Biochemist: This site on bacterial peptidyl-tRNA hydrolase sets greasy helical side chains beside a polar strand and a charged loop. A binder has to cover the hydrophobic surface without stranding the polar groups, and ours is a nanobody.

The target sequence is MKQVIVIRRDLKMRRGKEIAQGAHASMAALLQGATFEADGSVRVAVDPEARAWLQGAFTKIAVKVNSEEELLAVRDRAVAAGIPHALIQDAGRTEFHGVPTYTALAVGPASTERIDPVTGDLSLY

The starting binder is QVQLQESGGGLVQAGGSLRLSCAASGSNFSNADMGWYRQAPGKQREFVAISEVGGPEYAGSVKGRFTISRDNAKNTVYLQMNSLEPEDTAVYYCNVRLFRISYWGQGTQVTVSA

This is the structural model for those sequences.
């Protein structure tokens, strides 16, 4: 089981911002469907592959793309494969000249077998 | 599934006012950021206003003329647009952000005639 974090290297983000975008993607992929309970707990319903990922080595792999088109193409492949994902968009308020900008994508968690058709052709970061 | 419904656009003369609304459904929005962007023909989509935990923020070009407000009970964000100028002509898009994922409305046209 793994989660793949796809980063827009072409944006030339400062290192700290780049790390934060990856963290947003990784967390959002799991938490976007969370239920906030009245007792203060947070409940996340996960499929069997996501559960195995959480209980295992918790593996994450960082890869890069060099355009918005490439990033969105990877997102589209994740959708077609029915794989959990989260596409992160910076609001553009302090950077990117006021323009909302897609910066990162998380694909999975899922089995290597299911993820490799989606991200396997991408370069490691 | 998150759904956004915008309304309130239209044609108005310069100096006039409009109020935009956006109702959100399909998730828990208690900690979501909700706001507005706009896109004029041939231009990039640009920030207008956002309602977030730290209070409202505005683009410089609309500050003092536009007011964002929010009704959490209705999961609805509003944009009161006063002293409209022809340069404000654009499609206005509602934006809701959960966990840094953006959701966008279909847009509502605002046209300001001279």
């Amino acid at each position: 089981m793994k989660q793949v974090i796809v980063i827009r290297r072409d944006l030339k983000m400062r290192r700290g911002k780049e790390i934060a975008q990856g963290a947003h993607a990784s967390m959002a992929a799991l938490l976007q469907g969370a239920t906030f309970e009245a007792d203060g707990s947070v409940r996340v319903a996960v499929d069997p592959e996501a559960r195995a990922w959480l209980q295992g080595a918790f593996t994450k792999i960082a890869v890069k793309v060099n355009s918005e088109e490439e990033l969105l193409a990877v997102r589209d492949r994740a959708v077609a494969a029915g794989i959990p994902h989260a596409l992160i968009q910076d609001a553009g308020r302090t950077e990117f000249h006021g323009v909302p900008t897609y910066t990162a994508l998380a694909v999975g968690p899922a089995s290597t077998e299911r993820i490799d058709p989606v991200t396997g052709d991408l370069s490691l970061y | 599934q998150v759904q956004l419904q915008e309304s309130g656009g239209g044609l108005v003369q310069a100096g006039g006012s409009l109020r935009l609304s956006c109702a959100a459904s399909g998730s828990n929005f208690s900690n979501a950021d909700m706001g507005w962007y706009r896109q004029a023909p041939g231009k990039q989509r640009e920030f207008v206003a956002i309602s977030e935990v730290g209070g409202p923020e505005y683009a410089g070009s609309v500050k003092g003329r536009f007011t964002i407000s929010r009704d959490n009970a209705k999961n609805t964000v509003y944009l009161q647009m006063n002293s409209l100028e022809p340069e404000d002509t654009a499609v206005y898009y509602c934006n809701v952000r959960l966990f840094r994922i953006s959701y966008w409305g279909q847009g509502t046209q605002v046209t300001v005639s001279a």

Structural biologist: Every structure and outcome here is computed by a prediction model, and none is measured. Numbering runs sequentially along each chain, without an antibody scheme. Changes are always in the binder, the partners they touch belong to the target, and each variant is compared with the parent sequence, the best design so far.

Biochemist: Take three CDR3 changes: glutamine in place of Arg97, isoleucine in place of Leu98 and glycine in place of Ser102. Arg97 hydrogen-bonds to the target's Gln89 backbone and touches Ala91, Leu98 has no steady partner, and Ser102 hydrogen-bonds to Gln89. Is this a predicted gain or loss for binding?

Structural biologist: Seemingly a wash, so the parent sequence stays. Gln97 keeps the backbone bond, while Gly102 only grazes the strand. The binder's Arg45 and Phe47 pick up contacts with Pro100 and Gly98, which may offset that loss.

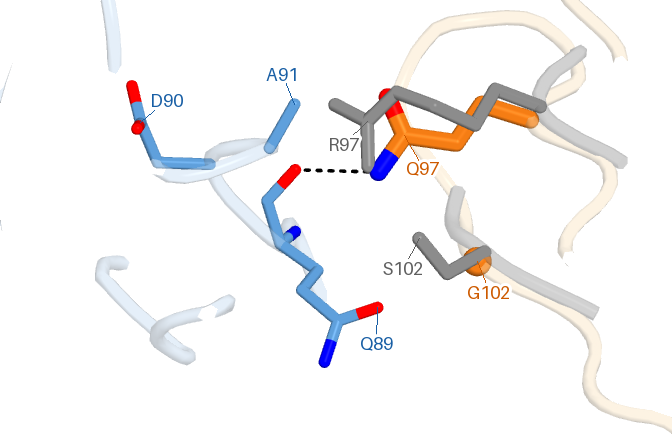
Glutamine in place of Arg97 and glycine in place of Ser102 near target Gln89, Asp90 and Ala91, with old side chains gray, new ones orange and target residues blue. The close-ups each come from a single predicted structure, whose polar contacts are dashed; the text follows the consensus of the predictions, so the two can differ.

Biochemist: Can aspartate in place of Ser102, which rests against Gln89, be regarded as beneficial for engagement?

Structural biologist: No, it is predicted to be severely detrimental. The model finds no convincing placement for the binder. Perhaps a carboxylate is costly to strip of water against this strand.

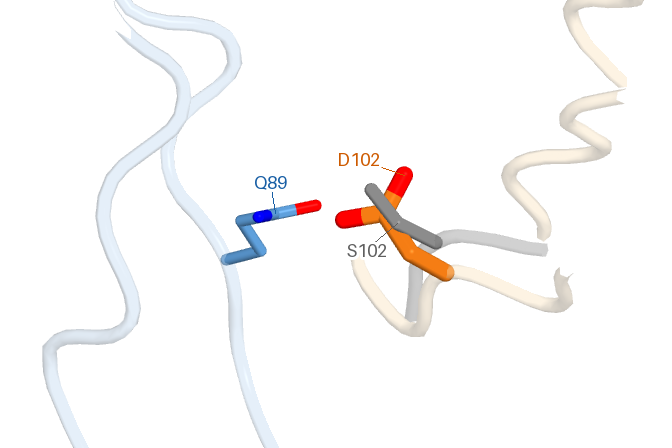
Aspartate in place of Ser102, with target Gln89.

Biochemist: Consider phenylalanine in place of Ile50, proline in place of Phe99 and glycine in place of Ser102. Ile50, in CDR2, lies against the target's Arg93; Phe99, in CDR3, covers Ala28, Leu31, Gln32 and Phe36; Ser102 meets Gln89. Is affinity expected to increase?

Structural biologist: No, a large decrease is expected, and the docking becomes unreliable. Proline would remove a broad aromatic surface and constrain the loop, but three simultaneous changes leave the blame unassigned.

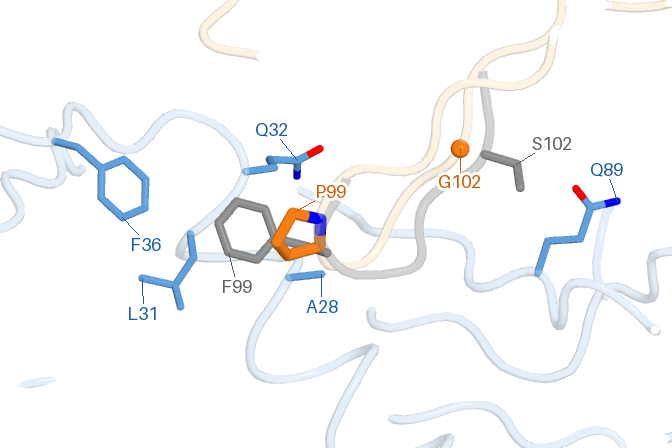
Proline in place of Phe99 and glycine in place of Ser102, laid onto the parent's pose beside target Ala28, Leu31, Gln32, Phe36 and Gln89.

Biochemist: Should methionine in place of Arg97, with its bond to the Gln89 backbone and contact with Ala91, be considered a downgrade?

Structural biologist: No, a predicted upgrade, and it becomes the parent sequence. Met97 gives up the hydrogen bond but still lies on Ala91. A flexible, uncharged chain probably costs less to tuck in here than a guanidinium group.

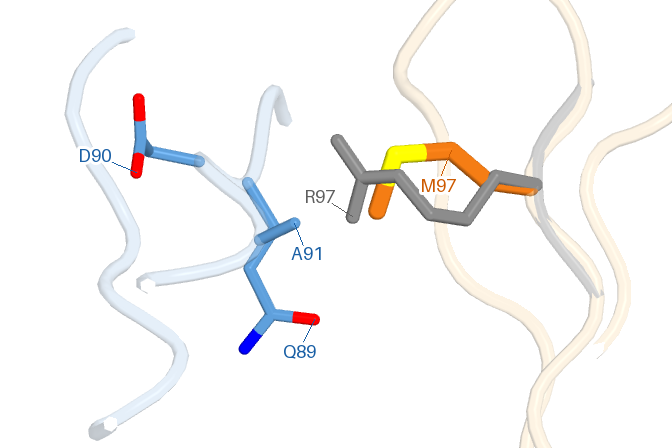
Methionine in place of Arg97, with target Gln89, Asp90 and Ala91.

Biochemist: Take glutamine in place of Glu52, leucine in place of Phe99 and threonine in place of Ser102. Glu52, in CDR2, forms a salt bridge with Arg93, Phe99 covers the helical patch and Phe36, and Ser102 bonds to Gln89. Is the predicted effect on affinity positive, negative or null?

Structural biologist: Strongly negative. Thr102 preserves serine's contacts, but Gln52 offers Arg93 only a hydrogen bond, Leu99 misses Phe36, and the binder's Ile101 leaves Ala86. Either the lost charge or the reduced packing could be responsible.

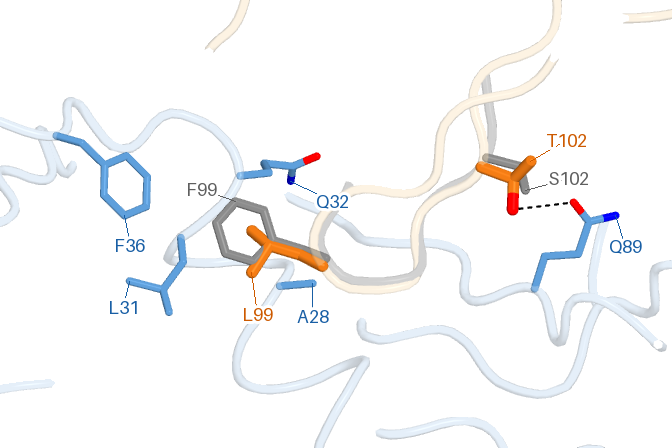
Leucine in place of Phe99 and threonine in place of Ser102, with target Ala28, Leu31, Gln32, Phe36 and Gln89.

Biochemist: Is threonine in place of Ile50, which leans on Arg93, a gain or a loss?

Structural biologist: Seemingly neither in the prediction, so we keep isoleucine. Threonine still touches Arg93, suggesting that isoleucine's extra hydrophobicity contributes little.

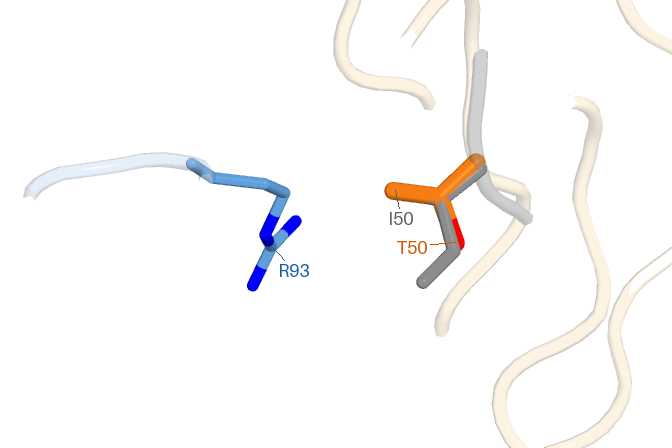
Threonine in place of Ile50, with target Arg93.

Biochemist: In CDR3, Ile101 sits on Ala28, Gln32 and Ala86, Ser102 bonds to Gln89, and Tyr103 brushes Gln32. Is it beneficial to have glutamate in place of Ile101, threonine in place of Ser102 and leucine in place of Tyr103?

Structural biologist: No, the modelled result is far worse, with no trustworthy arrangement of the complex. I suspect the glutamate, which would bring charge into a largely nonpolar spot, though this variant does not isolate it.

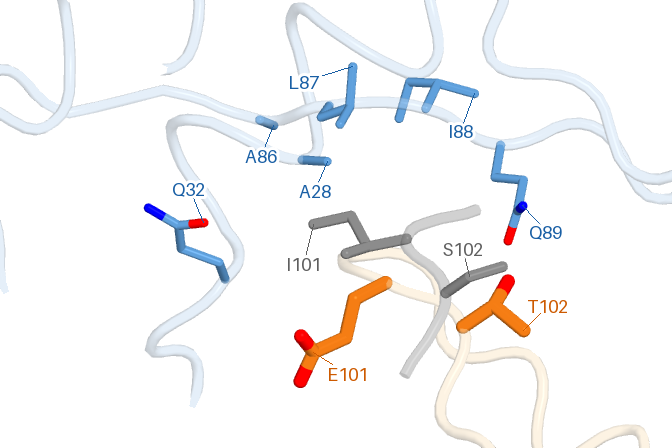
Glutamate in place of Ile101 and threonine in place of Ser102, with target Ala28, Gln32 and Ala86 through Gln89.

Biochemist: Is threonine in place of Ile101 alone, facing those two alanines and Gln32, expected to increase affinity?

Structural biologist: No, a decrease is expected. Thr101 makes only glancing contacts. It shares isoleucine's branching but is shorter and more polar, so it probably underfills the space between helix and strand.

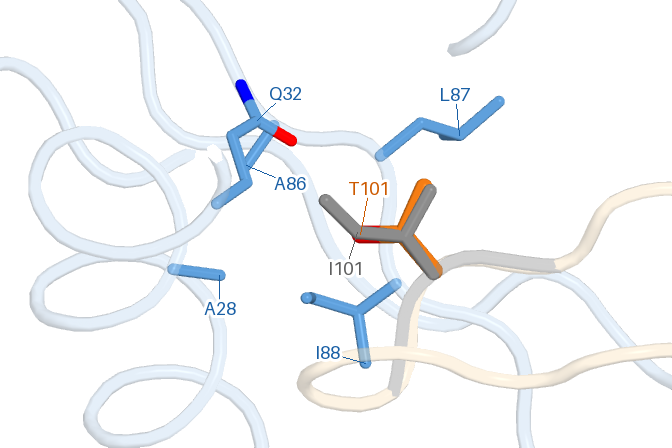
Threonine in place of Ile101, with target Ala28, Gln32, Ala86, Leu87 and Ile88.

Biochemist: Would tryptophan in place of Ile50, beside Arg93, be a downgrade from the parent sequence?

Structural biologist: No, it is a computed upgrade, carried forward with Met97. Trp50 lies against Arg93, and the binder's Met97 now reaches Gln89 too. An indole offers arginine a broad face and possibly a cation–pi interaction, which neither isoleucine nor threonine can supply.

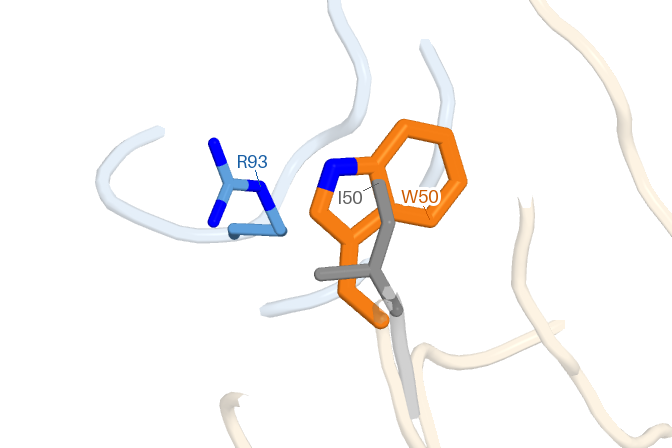
Tryptophan in place of Ile50, with target Arg93.

Biochemist: Arg100, in CDR3, now hydrogen-bonds to the target's His24, lies against it and Ile88, and pairs backbone to backbone with Gln89. Is lysine in place of Arg100 positive, negative or null for predicted affinity?

Structural biologist: Essentially null, and arginine stays. Lysine retains the packing and backbone pairing without the His24 bond, so that bond looks dispensable.

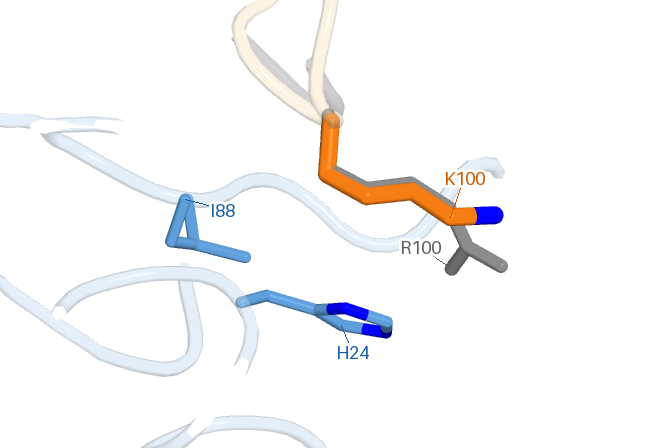
Lysine in place of Arg100, with target His24 and Ile88.

Biochemist: With Trp50 and Met97 present, is aspartate in place of Ser102, still Gln89's partner, a gain or a loss?

Structural biologist: A heavy predicted loss, again without a dependable pose. Seeing it in both backgrounds points to a local problem, conceivably desolvation or repulsion from the target's nearby Asp90.

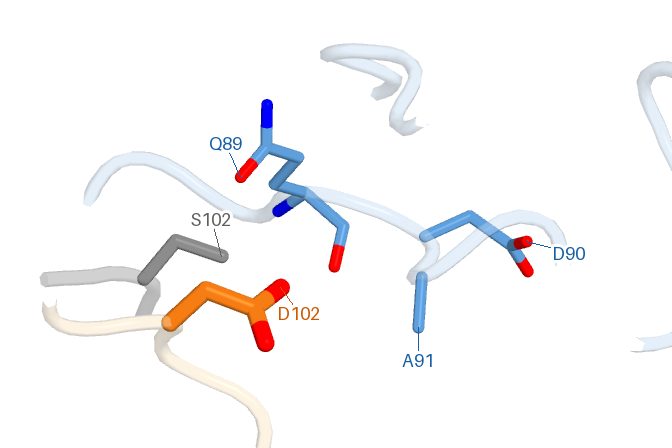
Aspartate in place of Ser102, with target Gln89, Asp90 and Ala91.

Biochemist: Can leucine in place of Ser102, at that same contact with Gln89, be regarded as beneficial?

Structural biologist: No, it is predicted to be inconsequential, and serine stays. Leu102 touches Gln89 and Ala91, and Trp50 gains Ala91, but Met97 loses both those partners and the binder's Arg45 leaves Pro100. The exchanges appear to cancel. Serine's hydroxyl is therefore replaceable, and aspartate's trouble is more likely charge than size.

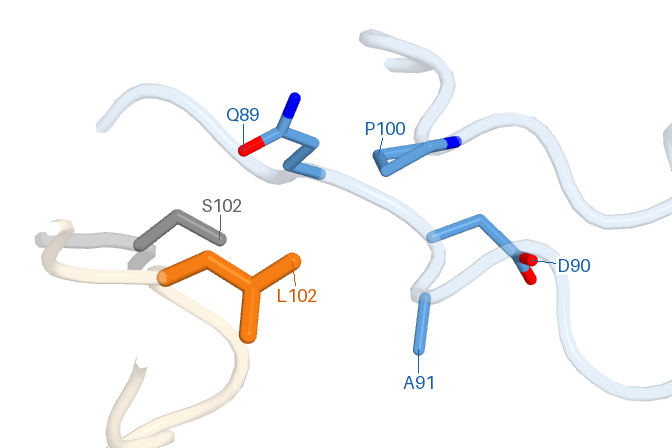
Leucine in place of Ser102, with target Gln89, Asp90, Ala91 and Pro100.

Biochemist: Consider aspartate in place of Glu52, aspartate in place of Glu57 and glutamine in place of Met97. Both CDR2 glutamates form salt bridges with Arg93, while Met97 rests on Gln89 and Ala91. Is affinity expected to increase?

Structural biologist: Yes, an increase is expected, and all three enter the parent sequence. Both salt bridges survive and Gln97 hydrogen-bonds to the Gln89 backbone, although the binder's Arg45 loses Pro100. Shorter acids may hold Arg93 with less loss of flexibility, and glutamine supplies a bond without charge, but their contributions cannot be separated.

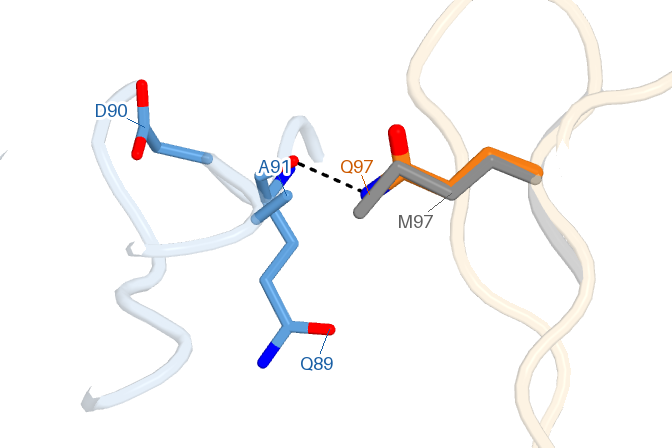
Glutamine in place of Met97, with target Gln89, Asp90 and Ala91.

Biochemist: Take glutamate in place of Asp52, tyrosine in place of Asn95 and methionine in place of Phe99. Asp52 pairs with Arg93, Asn95 in CDR3 skims Gln89, and Phe99 spans Ala28, Leu31, Gln32 and Phe36. Is that a downgrade?

Structural biologist: Yes, a steep one in the prediction. Glu52 keeps the salt bridge and Tyr95 makes only faint contacts, while Met99 retains just Leu31. The binder's Arg100 also loses its His24 bond, and Ile101 loses Ala86. Losing the ring is a plausible cause, though the other changes may contribute.

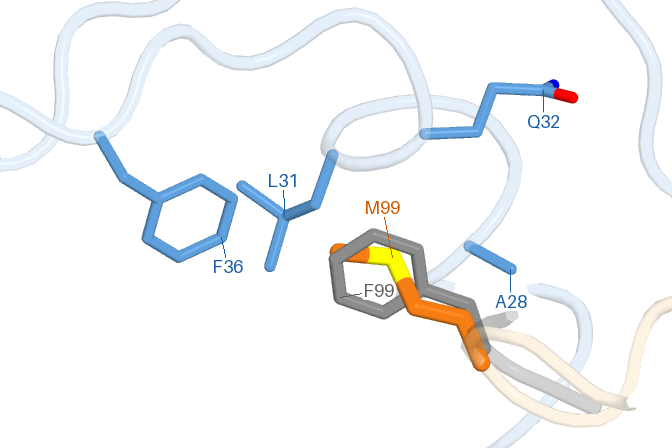
Methionine in place of Phe99, with target Ala28, Leu31, Gln32 and Phe36.

Biochemist: Phe29, in CDR1, has no consistent target contact. Is valine in place of Phe29 positive, negative or null?

Structural biologist: Null for computed affinity, so phenylalanine remains. Valine also stays clear of the target, which probably explains it. The binder's Asn28 gains a hydrogen bond to the Ala34 backbone, with no evident benefit.

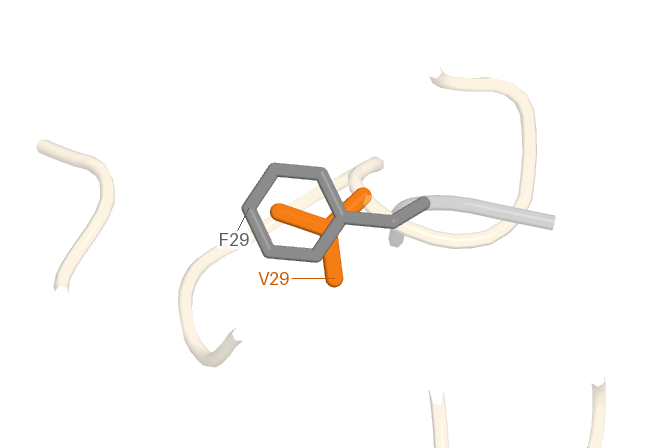
Valine in place of Phe29, with no target residue close enough to draw.

Biochemist: Is tyrosine in place of Ile101, nestled against Ala28, Gln32 and Ala86, a gain or a loss?

Structural biologist: Seemingly a large loss, as modelled. Tyr101 touches Gln32 and Leu87 but neither alanine, and a new contact between the binder's Asn31 and Phe36 does not compensate. The ring is probably too big for a space that threonine underfills.

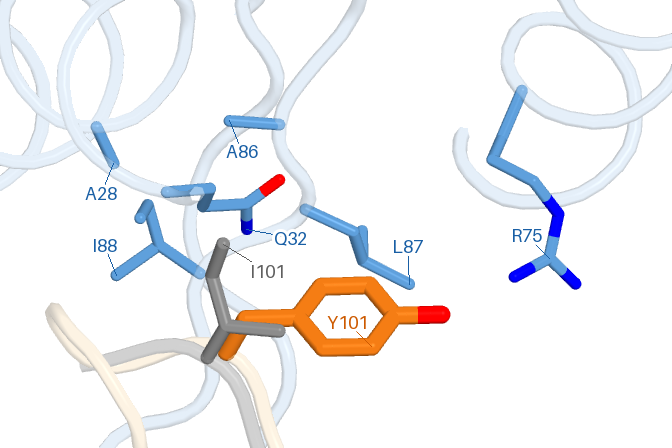
Tyrosine in place of Ile101, with target Ala28, Gln32, Arg75, Ala86, Leu87 and Ile88.

Biochemist: Can isoleucine in place of Gln97, which bonds to the Gln89 backbone, be regarded as beneficial?

Structural biologist: No, it is predicted to be highly detrimental. Ile97 loses the bond and scarcely reaches Ala91. Methionine does well without that bond, so shape probably matters too: a short, branched chain may not extend as arginine, methionine and glutamine can.

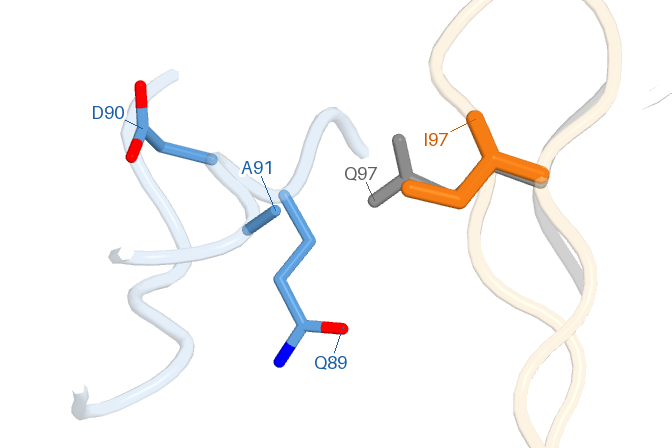
Isoleucine in place of Gln97, with target Gln89, Asp90 and Ala91.

Biochemist: Is glycine in place of Arg100, which meets His24, Ile88 and the Gln89 backbone, expected to increase affinity?

Structural biologist: No, a decrease is expected. The backbone pairing persists, but the side-chain contacts vanish and the binder's Ile101 slips off Ala86. Since lysine is tolerated, a long chain seems useful for packing and perhaps for steadying the loop.

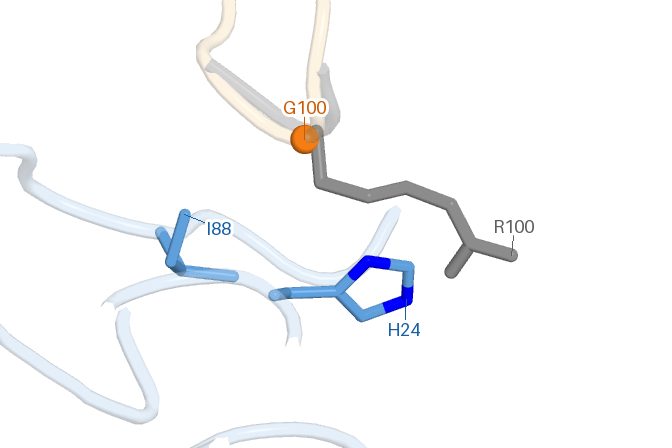
Glycine in place of Arg100, with target His24 and Ile88.

Biochemist: Which design comes out best overall?

Structural biologist: The one with tryptophan in place of Ile50, aspartates in place of Glu52 and Glu57, and glutamine in place of Arg97. It is predicted to bind far better than the starting design, with a confidently modelled interface.

Its sequence is QVQLQESGGGLVQAGGSLRLSCAASGSNFSNADMGWYRQAPGKQREFVAWSDVGGPDYAGSVKGRFTISRDNAKNTVYLQMNSLEPEDTAVYYCNVQLFRISYWGQGTQVTVSA

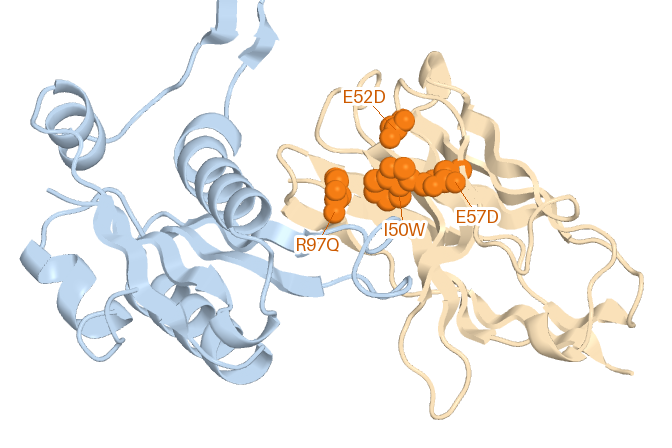
The whole final complex, with the target pale blue, the binder pale orange and side chains that differ from the start as orange spheres.

Biochemist: What does this target want from a binder?

Structural biologist: Around the target's Arg93, the predictions favor tryptophan at binder position 50, with acids at 52 and 57. Along the Gln89 strand, they favor a flexible, unbranched, neutral side chain at 97, a long one such as arginine or lysine at 100, and an uncharged one at 102. Toward the helical patch, they favor isoleucine at 101 and keeping Phe99, although every replacement of that ring comes with other changes.

The binder's framework also contributes, untested by any change: Tyr37, Gln44 and Phe47 meet the target's loop from Ala91 to Pro100, and Trp104 bonds to Gln89. The predictions argue against aspartate at 102, isoleucine at 97, glycine at 100, and either a small polar residue or a bulky aromatic at 101.